# Fitting a minibinder to a zinc ribbon protein

How does a small helical protein cover a surface where oily and charged groups sit side by side? Burying methionines and prolines is generally favorable, but covering a neighboring carboxylate strips away water that something must replace. That is the problem at our site, on a putative zinc ribbon domain-containing protein from Flavobacteriaceae.

Here is the target: MKPLQCQSCGMMFPKEDVGTNRDNSPNEDFCYNCFQNGEFTDHHLTLHNLEIRLLEMAKLHNEISLEEAQQIIRVLPDLKRWRMNHI

And here is our 70-residue starting binder: NPNLSPGARRALRRILRRLLRKYQRRLRQYEREFRQAAAAGASRERLGTIDFIITYYRFQIKLVRAALAQ

Structure prediction before any mutation:
């Protein structure tokens, strides 16, 4: 099974945990935690908040390596959600 | 068809099972922390961070289970 990368939070997620469009069809761009019913679940989330969460996972909780967190942070601005927010 | 020796395959599966147990313990820990923080009136930002970690472990558990099924 090949995991997908969520275009909002940057996490790798399994194909069964896809987000949903307004018509309830699967949306493979986003995980279910980020995208439901054709909308982002947290409209107030920012790149800055997400960067802090990733750093906290690495530094405070030792859940991912700091290198892994930094690699995700570097790609966040290029993910579909964040590239489209300025338009 | 992987090119791993039988011994290497057994070692990999032991590592994956150990990871699975670790992730399940961490998930239970953070689910408990979320309930405690919510009951204490924690901020939206703190609850969001804990929820992010819970989601991470739910994904990792499914990915490790899929790897063990191969």
């Amino acid at each position: 099974m090949k995991p997908l990368q969520c275009q909002s939070c940057g996490m790798m997620f399994p194909k069964e945990d896809v987000g949903t469009n307004r018509d309830n069809s699967p949306n493979e761009d986003f995980c279910y935690n980020c995208f439901q019913n054709g909308e982002f679940t947290d409209h107030h989330l920012t790149l800055h908040n997400l960067e802090i969460r990733l750093l906290e996972m690495a530094k405070l909780h030792n859940e991912i390596s700091l290198e892994e967190a930094q690699q995700i942070i570097r790609v966040l601005p290029d993910l579909k959600r964040w590239r489209m927010n300025h338009i | 068809n992987p090119n791993l020796s039988p011994g290497a395959r057994r070692a990999l599966r032991r590592i994956l099972r150990r990871l699975l147990r670790k992730y399940q313990r961490r998930l239970r820990q953070y689910e408990r922390e979320f309930r405690q923080a919510a009951a204490a009136g924690a901020s939206r930002e703190r609850l969001g961070t804990i929820d992010f970690i819970i989601t991470y472990y739910r994904f990792q558990i499914k990915l490790v289970r899929a790897a063990l099924a191969q």

The structures and binding effects we discuss are inferred by computation, and none is measured. Each variant is made from the best design so far, which we call the template. Substitutions come in groups, so each outcome belongs to the whole group.

## F59N and L63A

We begin on the binder's second helix with F to N at position 59 and L to A at position 63. In the prediction, this seems to hurt binding badly.

In the template, F59 nestles among target M11, F13, P14, D17, C31 and Y32, while L63 rests against target P3 and P14. The variant cannot be placed reliably, plausibly because so much nonpolar surface is gone.

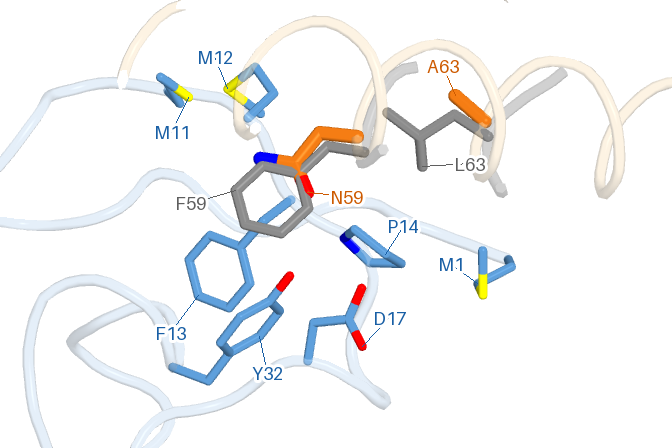
Substitutions F59N and L63A are laid onto the earlier pose near target M11, F13 and P14, with old side chains gray, new ones orange and target residues blue. Dashes in these pictures mark polar contacts in a single prediction; the description keeps to bonds found in a majority of the models.

## R44K and F59I

R to K at position 44, with F to I at position 59, is expected to lower affinity sharply.

Binder R44 starts out against target H44, but again we have no dependable new arrangement to inspect. Lysine preserves the charge, so suspicion falls on isoleucine, which is hydrophobic but lacks a broad, flat ring.

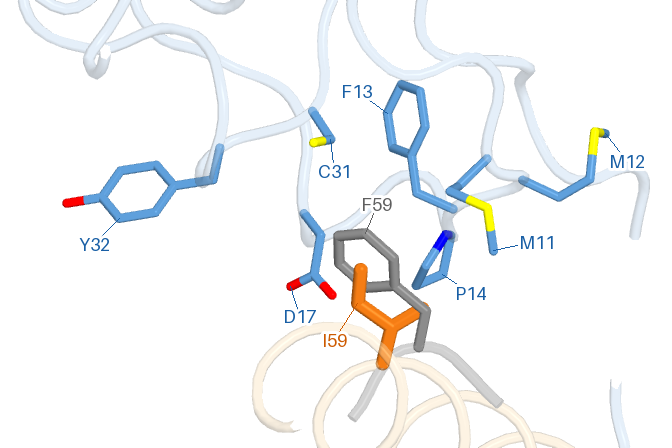
F59I is shown with target M11, F13, P14 and Y32.

## D51N and L63F

Through D to N at position 51 and L to F at position 63, predicted affinity rises.

Where D51 only grazes target N33, N51 makes a hydrogen bond. F63 keeps leucine's contacts with target P3 and P14 and adds M1, M12 and F13, apparently covering this nonpolar patch more fully. Both substitutions enter the template.

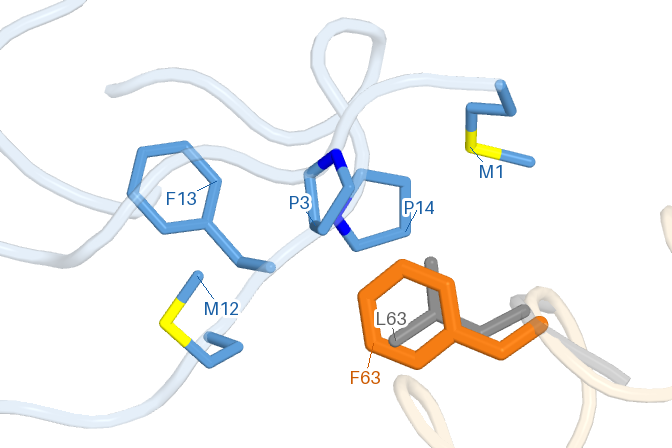
L63F is shown with target M1, P3, M12, F13 and P14.

## R26H and Y57L

Swapped into the template, R to H at position 26 and Y to L at position 57 boost modelled binding.

On the first helix, R26 hydrogen-bonds to the backbone of target H61; H26 instead lies against target E63 and hydrogen-bonds there. On the second, L57 largely gives up tyrosine's contact with E63, perhaps leaving room for the histidine. Binder T55 loses touch with target M11. We carry both substitutions forward.

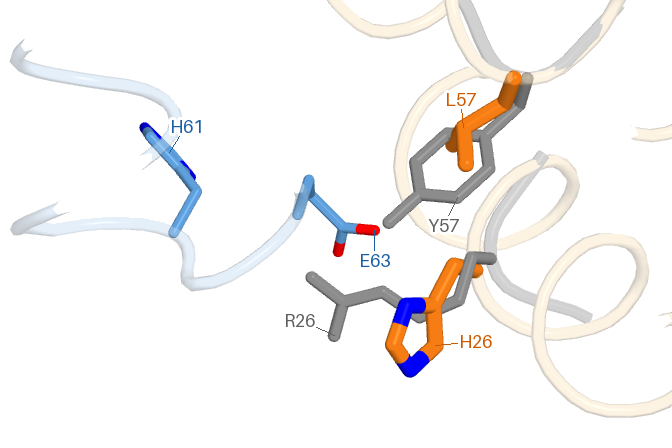
R26H and Y57L appear beside target H61 and E63.

## R44Q and Y56F

Next we evaluate R to Q at position 44 and Y to F at position 56. This variant is predicted to bind about as strongly as the template, which we keep.

Q44 gives up arginine's salt bridge to target D42 and its contact with H44. F56 touches target M11, M57, E63 and I64 just as tyrosine does, suggesting that the hydroxyl is dispensable.

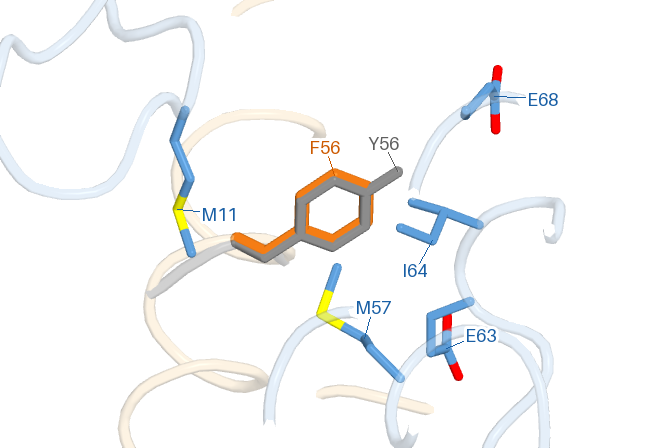
Y56F appears beside target M11, M57, E63 and I64.

## H26K, R44S and F52W

H to K at position 26, R to S at position 44 and F to W at position 52 together seem to hurt computed binding.

K26 replaces the hydrogen bond to target E63 with a salt bridge, and S44 makes no lasting contact. F52 sits among target M11, L50, R53, L54 and M57; tryptophan reaches C9 and L45 but leaves L54 and M57. The larger ring may fit this surface less well.

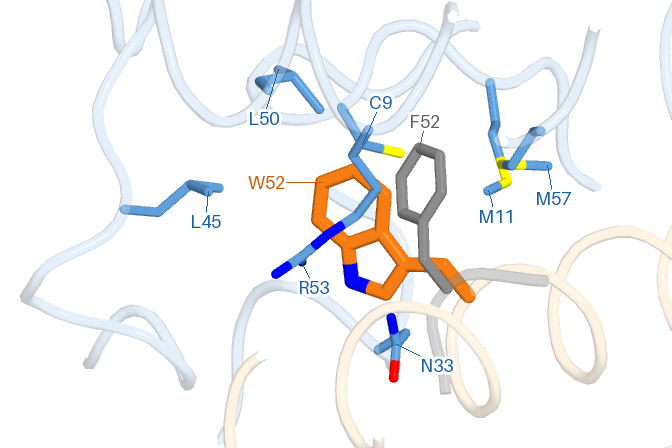
F52W is shown among target C9, M11, L45, L50 and R53.

## L57Y and K62V

L to Y at position 57, with K to V at position 62, is expected to lower affinity.

The restored tyrosine hydrogen-bonds to target E63 while binder H26 loses that bond, as though they compete. V62 touches target M1 and P14 but cannot replace lysine's salt bridge to D17. Either loss could matter.

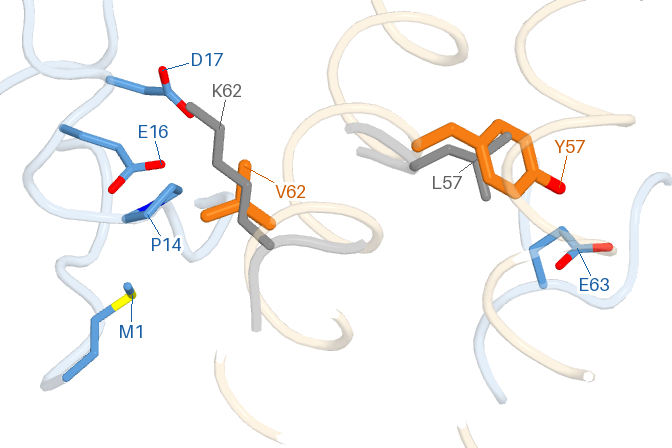
K62V and L57Y are shown with target P14, D17 and E63.

## Y56N, L57V and K62N

With Y to N at position 56, L to V at position 57 and K to N at position 62, predicted affinity holds roughly steady.

N56 keeps target M11 and M57 but loses E63 and I64, and V57, like leucine, only brushes E63. N62 meets target E16 and holds D17 through a hydrogen bond in place of the salt bridge. Elsewhere, binder Y30 loses its hydrogen bond to target H61, while binder R46 pairs with target E56 and binder T49 meets target R53. Gains may offset losses, and the template stays.

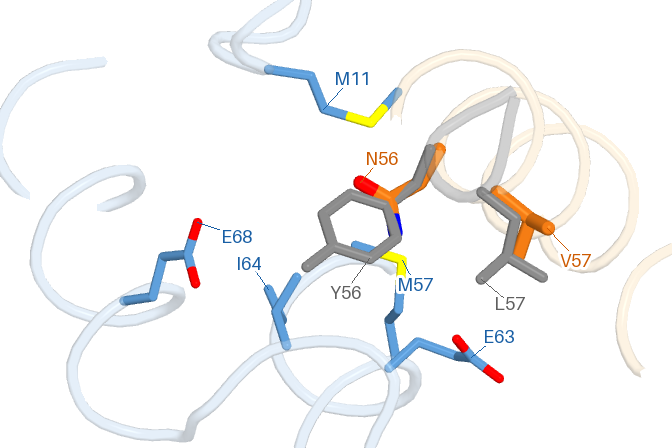
Y56N and L57V appear near target M11, M57, E63 and I64.

## F52P and R58K

Introduced together, F to P at position 52 and R to K at position 58 severely impair modelled binding.

No trustworthy placement emerges. Binder R58 hardly reaches target Y32 to begin with, so proline is the likelier cause: it removes a well-packed ring and the backbone hydrogen bond donor that a helix needs.

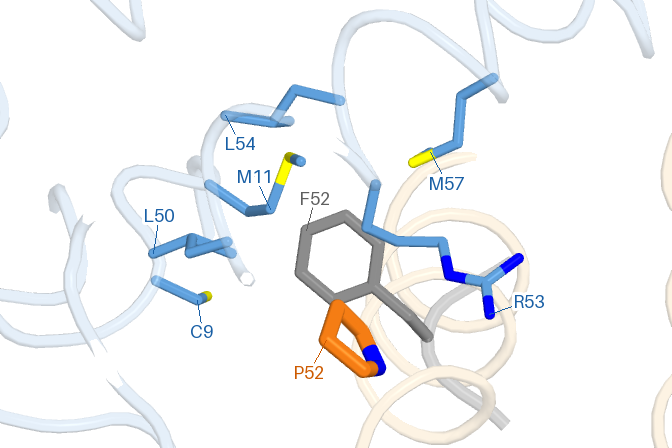
F52P is shown with target M11, L50, R53, L54 and M57.

## F52L and F63K

Now we evaluate F to L at position 52 and F to K at position 63. Predicted binding is weaker than the template's.

L52 retains the ring's partners and adds target C9. K63, however, keeps only target M1, suggesting that a charged chain covers that oily patch poorly. Other contacts shift too, with binder N51 losing its hydrogen bond to target N33 and binder F59 leaving target M11.

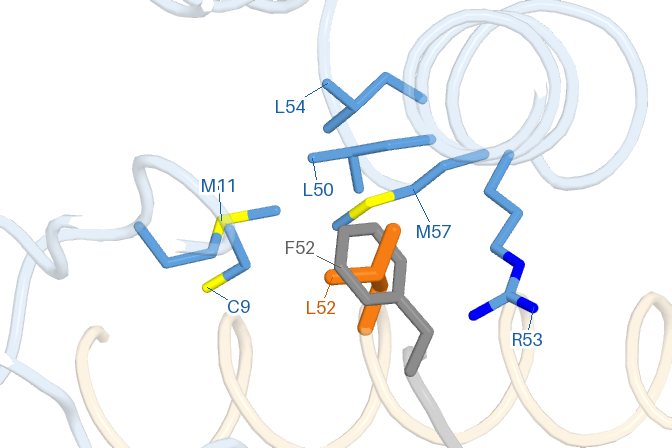
F52L appears among target C9, M11, L50, L54 and M57.

## N51Q and F63W

N to Q at position 51, with F to W at position 63, seems to hurt binding in the prediction.

The longer glutamine loses the hydrogen bond to target N33. W63 keeps most of phenylalanine's partners but misses target M12, so extra bulk does not seem to buy coverage. A new salt bridge from binder K62 to target E16 apparently fails to compensate.

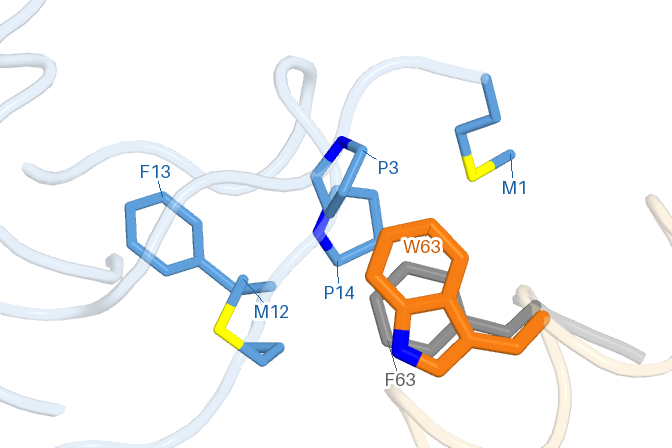
F63W is shown with target M1, P3, M12, F13 and P14.

## N51A, I53Y and F59P

N to A at position 51, I to Y at position 53 and F to P at position 59 are expected to lower affinity greatly.

A51 loses target N33. Y53 keeps isoleucine's contacts with target M57 and H61 and adds a hydrogen bond to E56. But P59 merely skims target M12, P14 and D17, vacating the ring's seat and probably straining the helix.

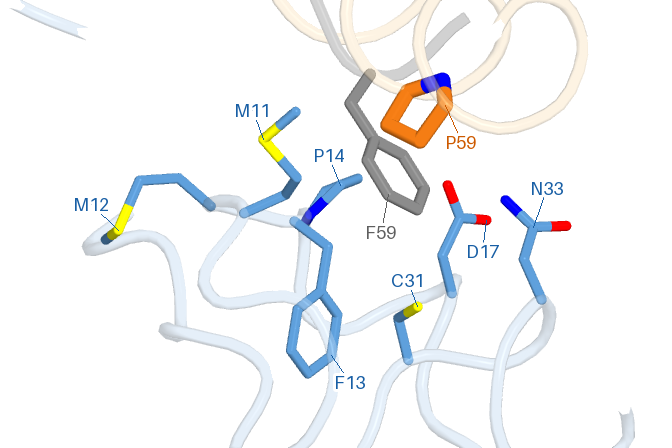
F59P appears beside target M12, F13, P14 and D17.

## L57R and F59Y

When we change L to R at position 57 and F to Y at position 59, computed affinity falls.

R57 gains a salt bridge to target E63, and Y59 keeps all of phenylalanine's partners except target Y32. The added hydroxyl might be awkward to bury, but the contacts do not clearly explain this result.

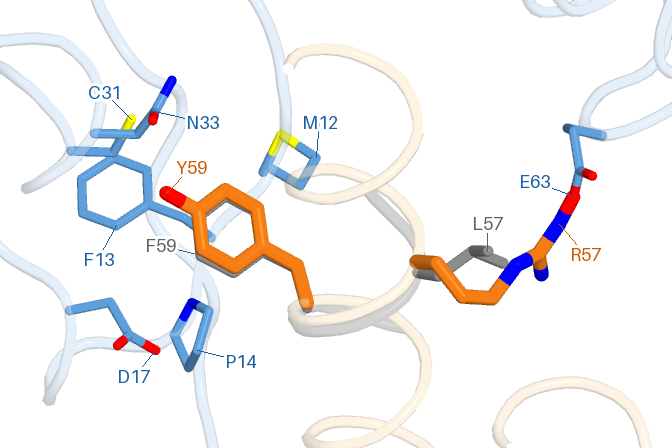
F59Y and L57R are shown with target F13, P14, D17 and E63.

## H26R, N51D and F59H

Placed in the template, H to R at position 26, N to D at position 51 and F to H at position 59 greatly impair predicted binding.

R26 forms a salt bridge with target E63, while D51 loses the hydrogen bond to target N33. H59 hydrogen-bonds to target D17 but leaves M11, C31 and Y32. A small polar ring seems a poor stand-in for phenylalanine.

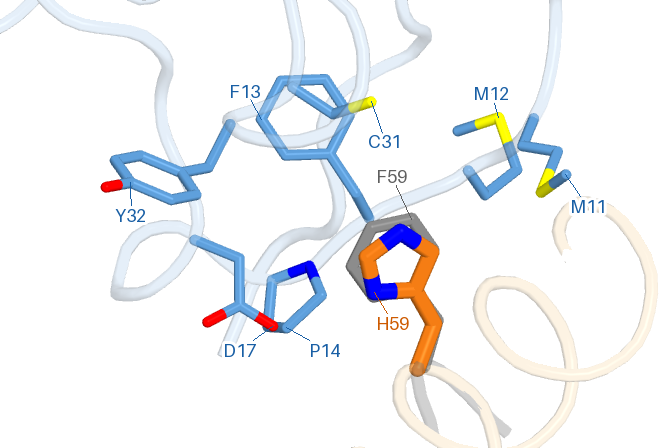
F59H appears among target M11, F13, D17, C31 and Y32.

## H26R, I54V and F63M

We evaluate H to R at position 26, I to V at position 54 and F to M at position 63. This variant is computed to bind more weakly than the template.

R26 trades histidine's packing and hydrogen bond at target E63 for a salt bridge. Binder position 54 makes no lasting contact either way. M63 loses target F13, perhaps because a flexible chain cannot match a ring's flat face.

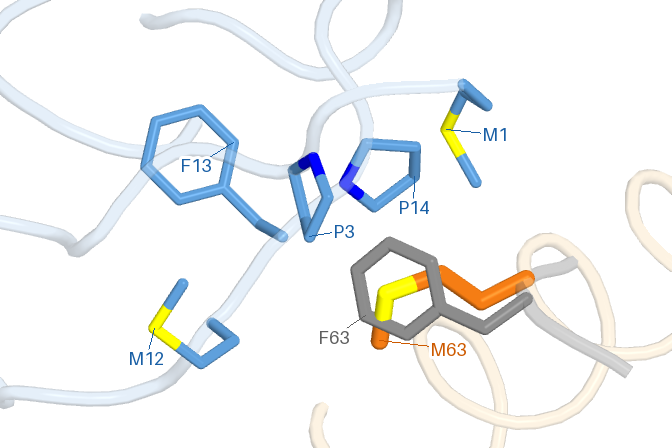
F63M is shown with target M1, P3, M12, F13 and P14.

## R44Y, T55N and R65K

R to Y at position 44, T to N at position 55 and R to K at position 65 seem to help modelled binding.

Y44 lies against target D42 and hydrogen-bonds to it, replacing arginine's salt bridge and its contact with H44. N55 keeps target N33 and adds M11, while binder position 65 has no steady partner before or after. Binder T49 gains a hydrogen bond to target E56, although binder N51 loses its bond to N33 and binder Y56 leaves target E63. The new contacts may outweigh these losses. All three substitutions join the template.

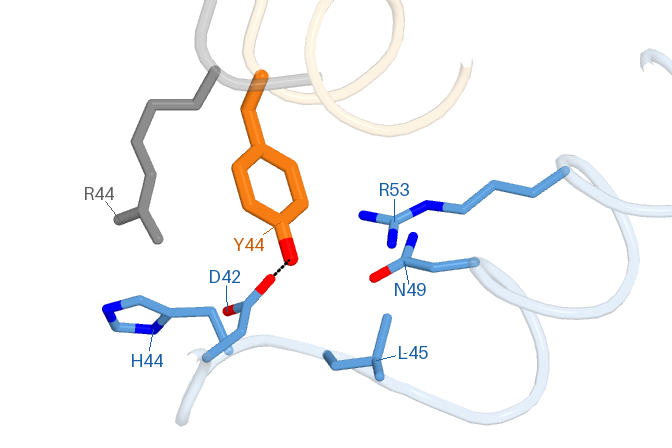
R44Y appears near target D42, H44 and L45.

## L57M and F59W

L to M at position 57, with F to W at position 59, is expected to leave affinity about the same.

The new methionine settles against target E63. W59 retains most of phenylalanine's partners, exchanges target Y32 for N33 and hydrogen-bonds to D17. Its large, mostly nonpolar ring seems acceptable here, but we keep the template.

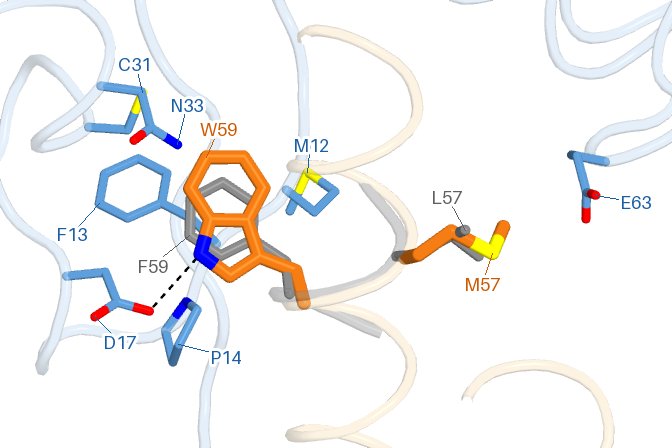
F59W and L57M are shown with target F13, D17, N33 and E63.

## F59L and K62R

Through F to L at position 59 and K to R at position 62, predicted affinity falls.

L59 keeps target M11, F13 and D17 but loses P14, C31 and Y32. R62 preserves the salt bridge to target D17 yet also leaves P14. Thinner packing is a plausible cause, and the template stands.

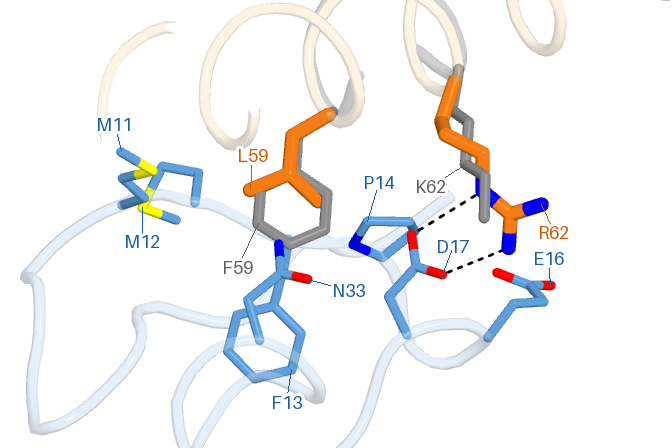
F59L and K62R appear beside target M11, F13, P14 and D17.

## R26H, R44Y, D51N, T55N, Y57L, L63F and R65K together

Our best design carries these seven substitutions. It has a confidently modelled interface and is predicted to bind far better than the start.

Here is its sequence: NPNLSPGARRALRRILRRLLRKYQRHLRQYEREFRQAAAAGASYERLGTINFIINYLRFQIKFVKAALAQ

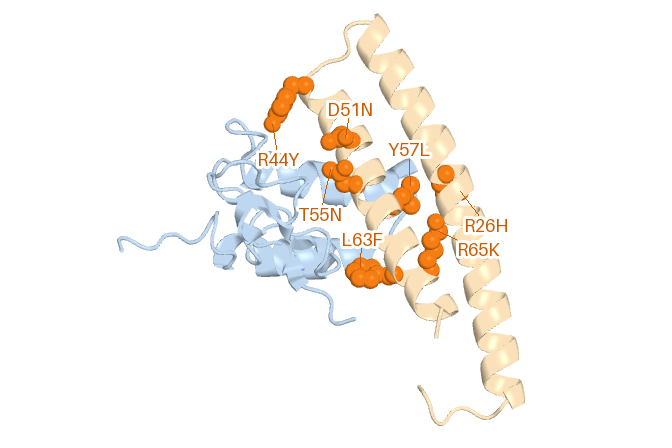
The whole complex shows the target in pale blue, the binder in pale orange and the changed side chains as orange spheres.

So what does this target want? The predictions favor three phenylalanines along the binder's second helix: F52 against target L50, L54 and M57, F59 among target M11, F13, P14 and Y32, and F63 over target M1, P3 and M12.

Around those rings, they favor polar partners for the target's acids: binder H26 and Y30 for E63, Y44 for D42, T49 for E56, and K62 for D17. Asparagines at binder positions 51 and 55 accompany predicted gains, while position 56 appears forgiving.

Although no substitution is tested alone, the predictions argue against proline within this helix, small or polar replacements at 59 and 63, and tryptophan at 52 or 63. At 59, only tryptophan appears in a variant that matches the template. An added salt bridge does not seem to make up for lost aromatic packing.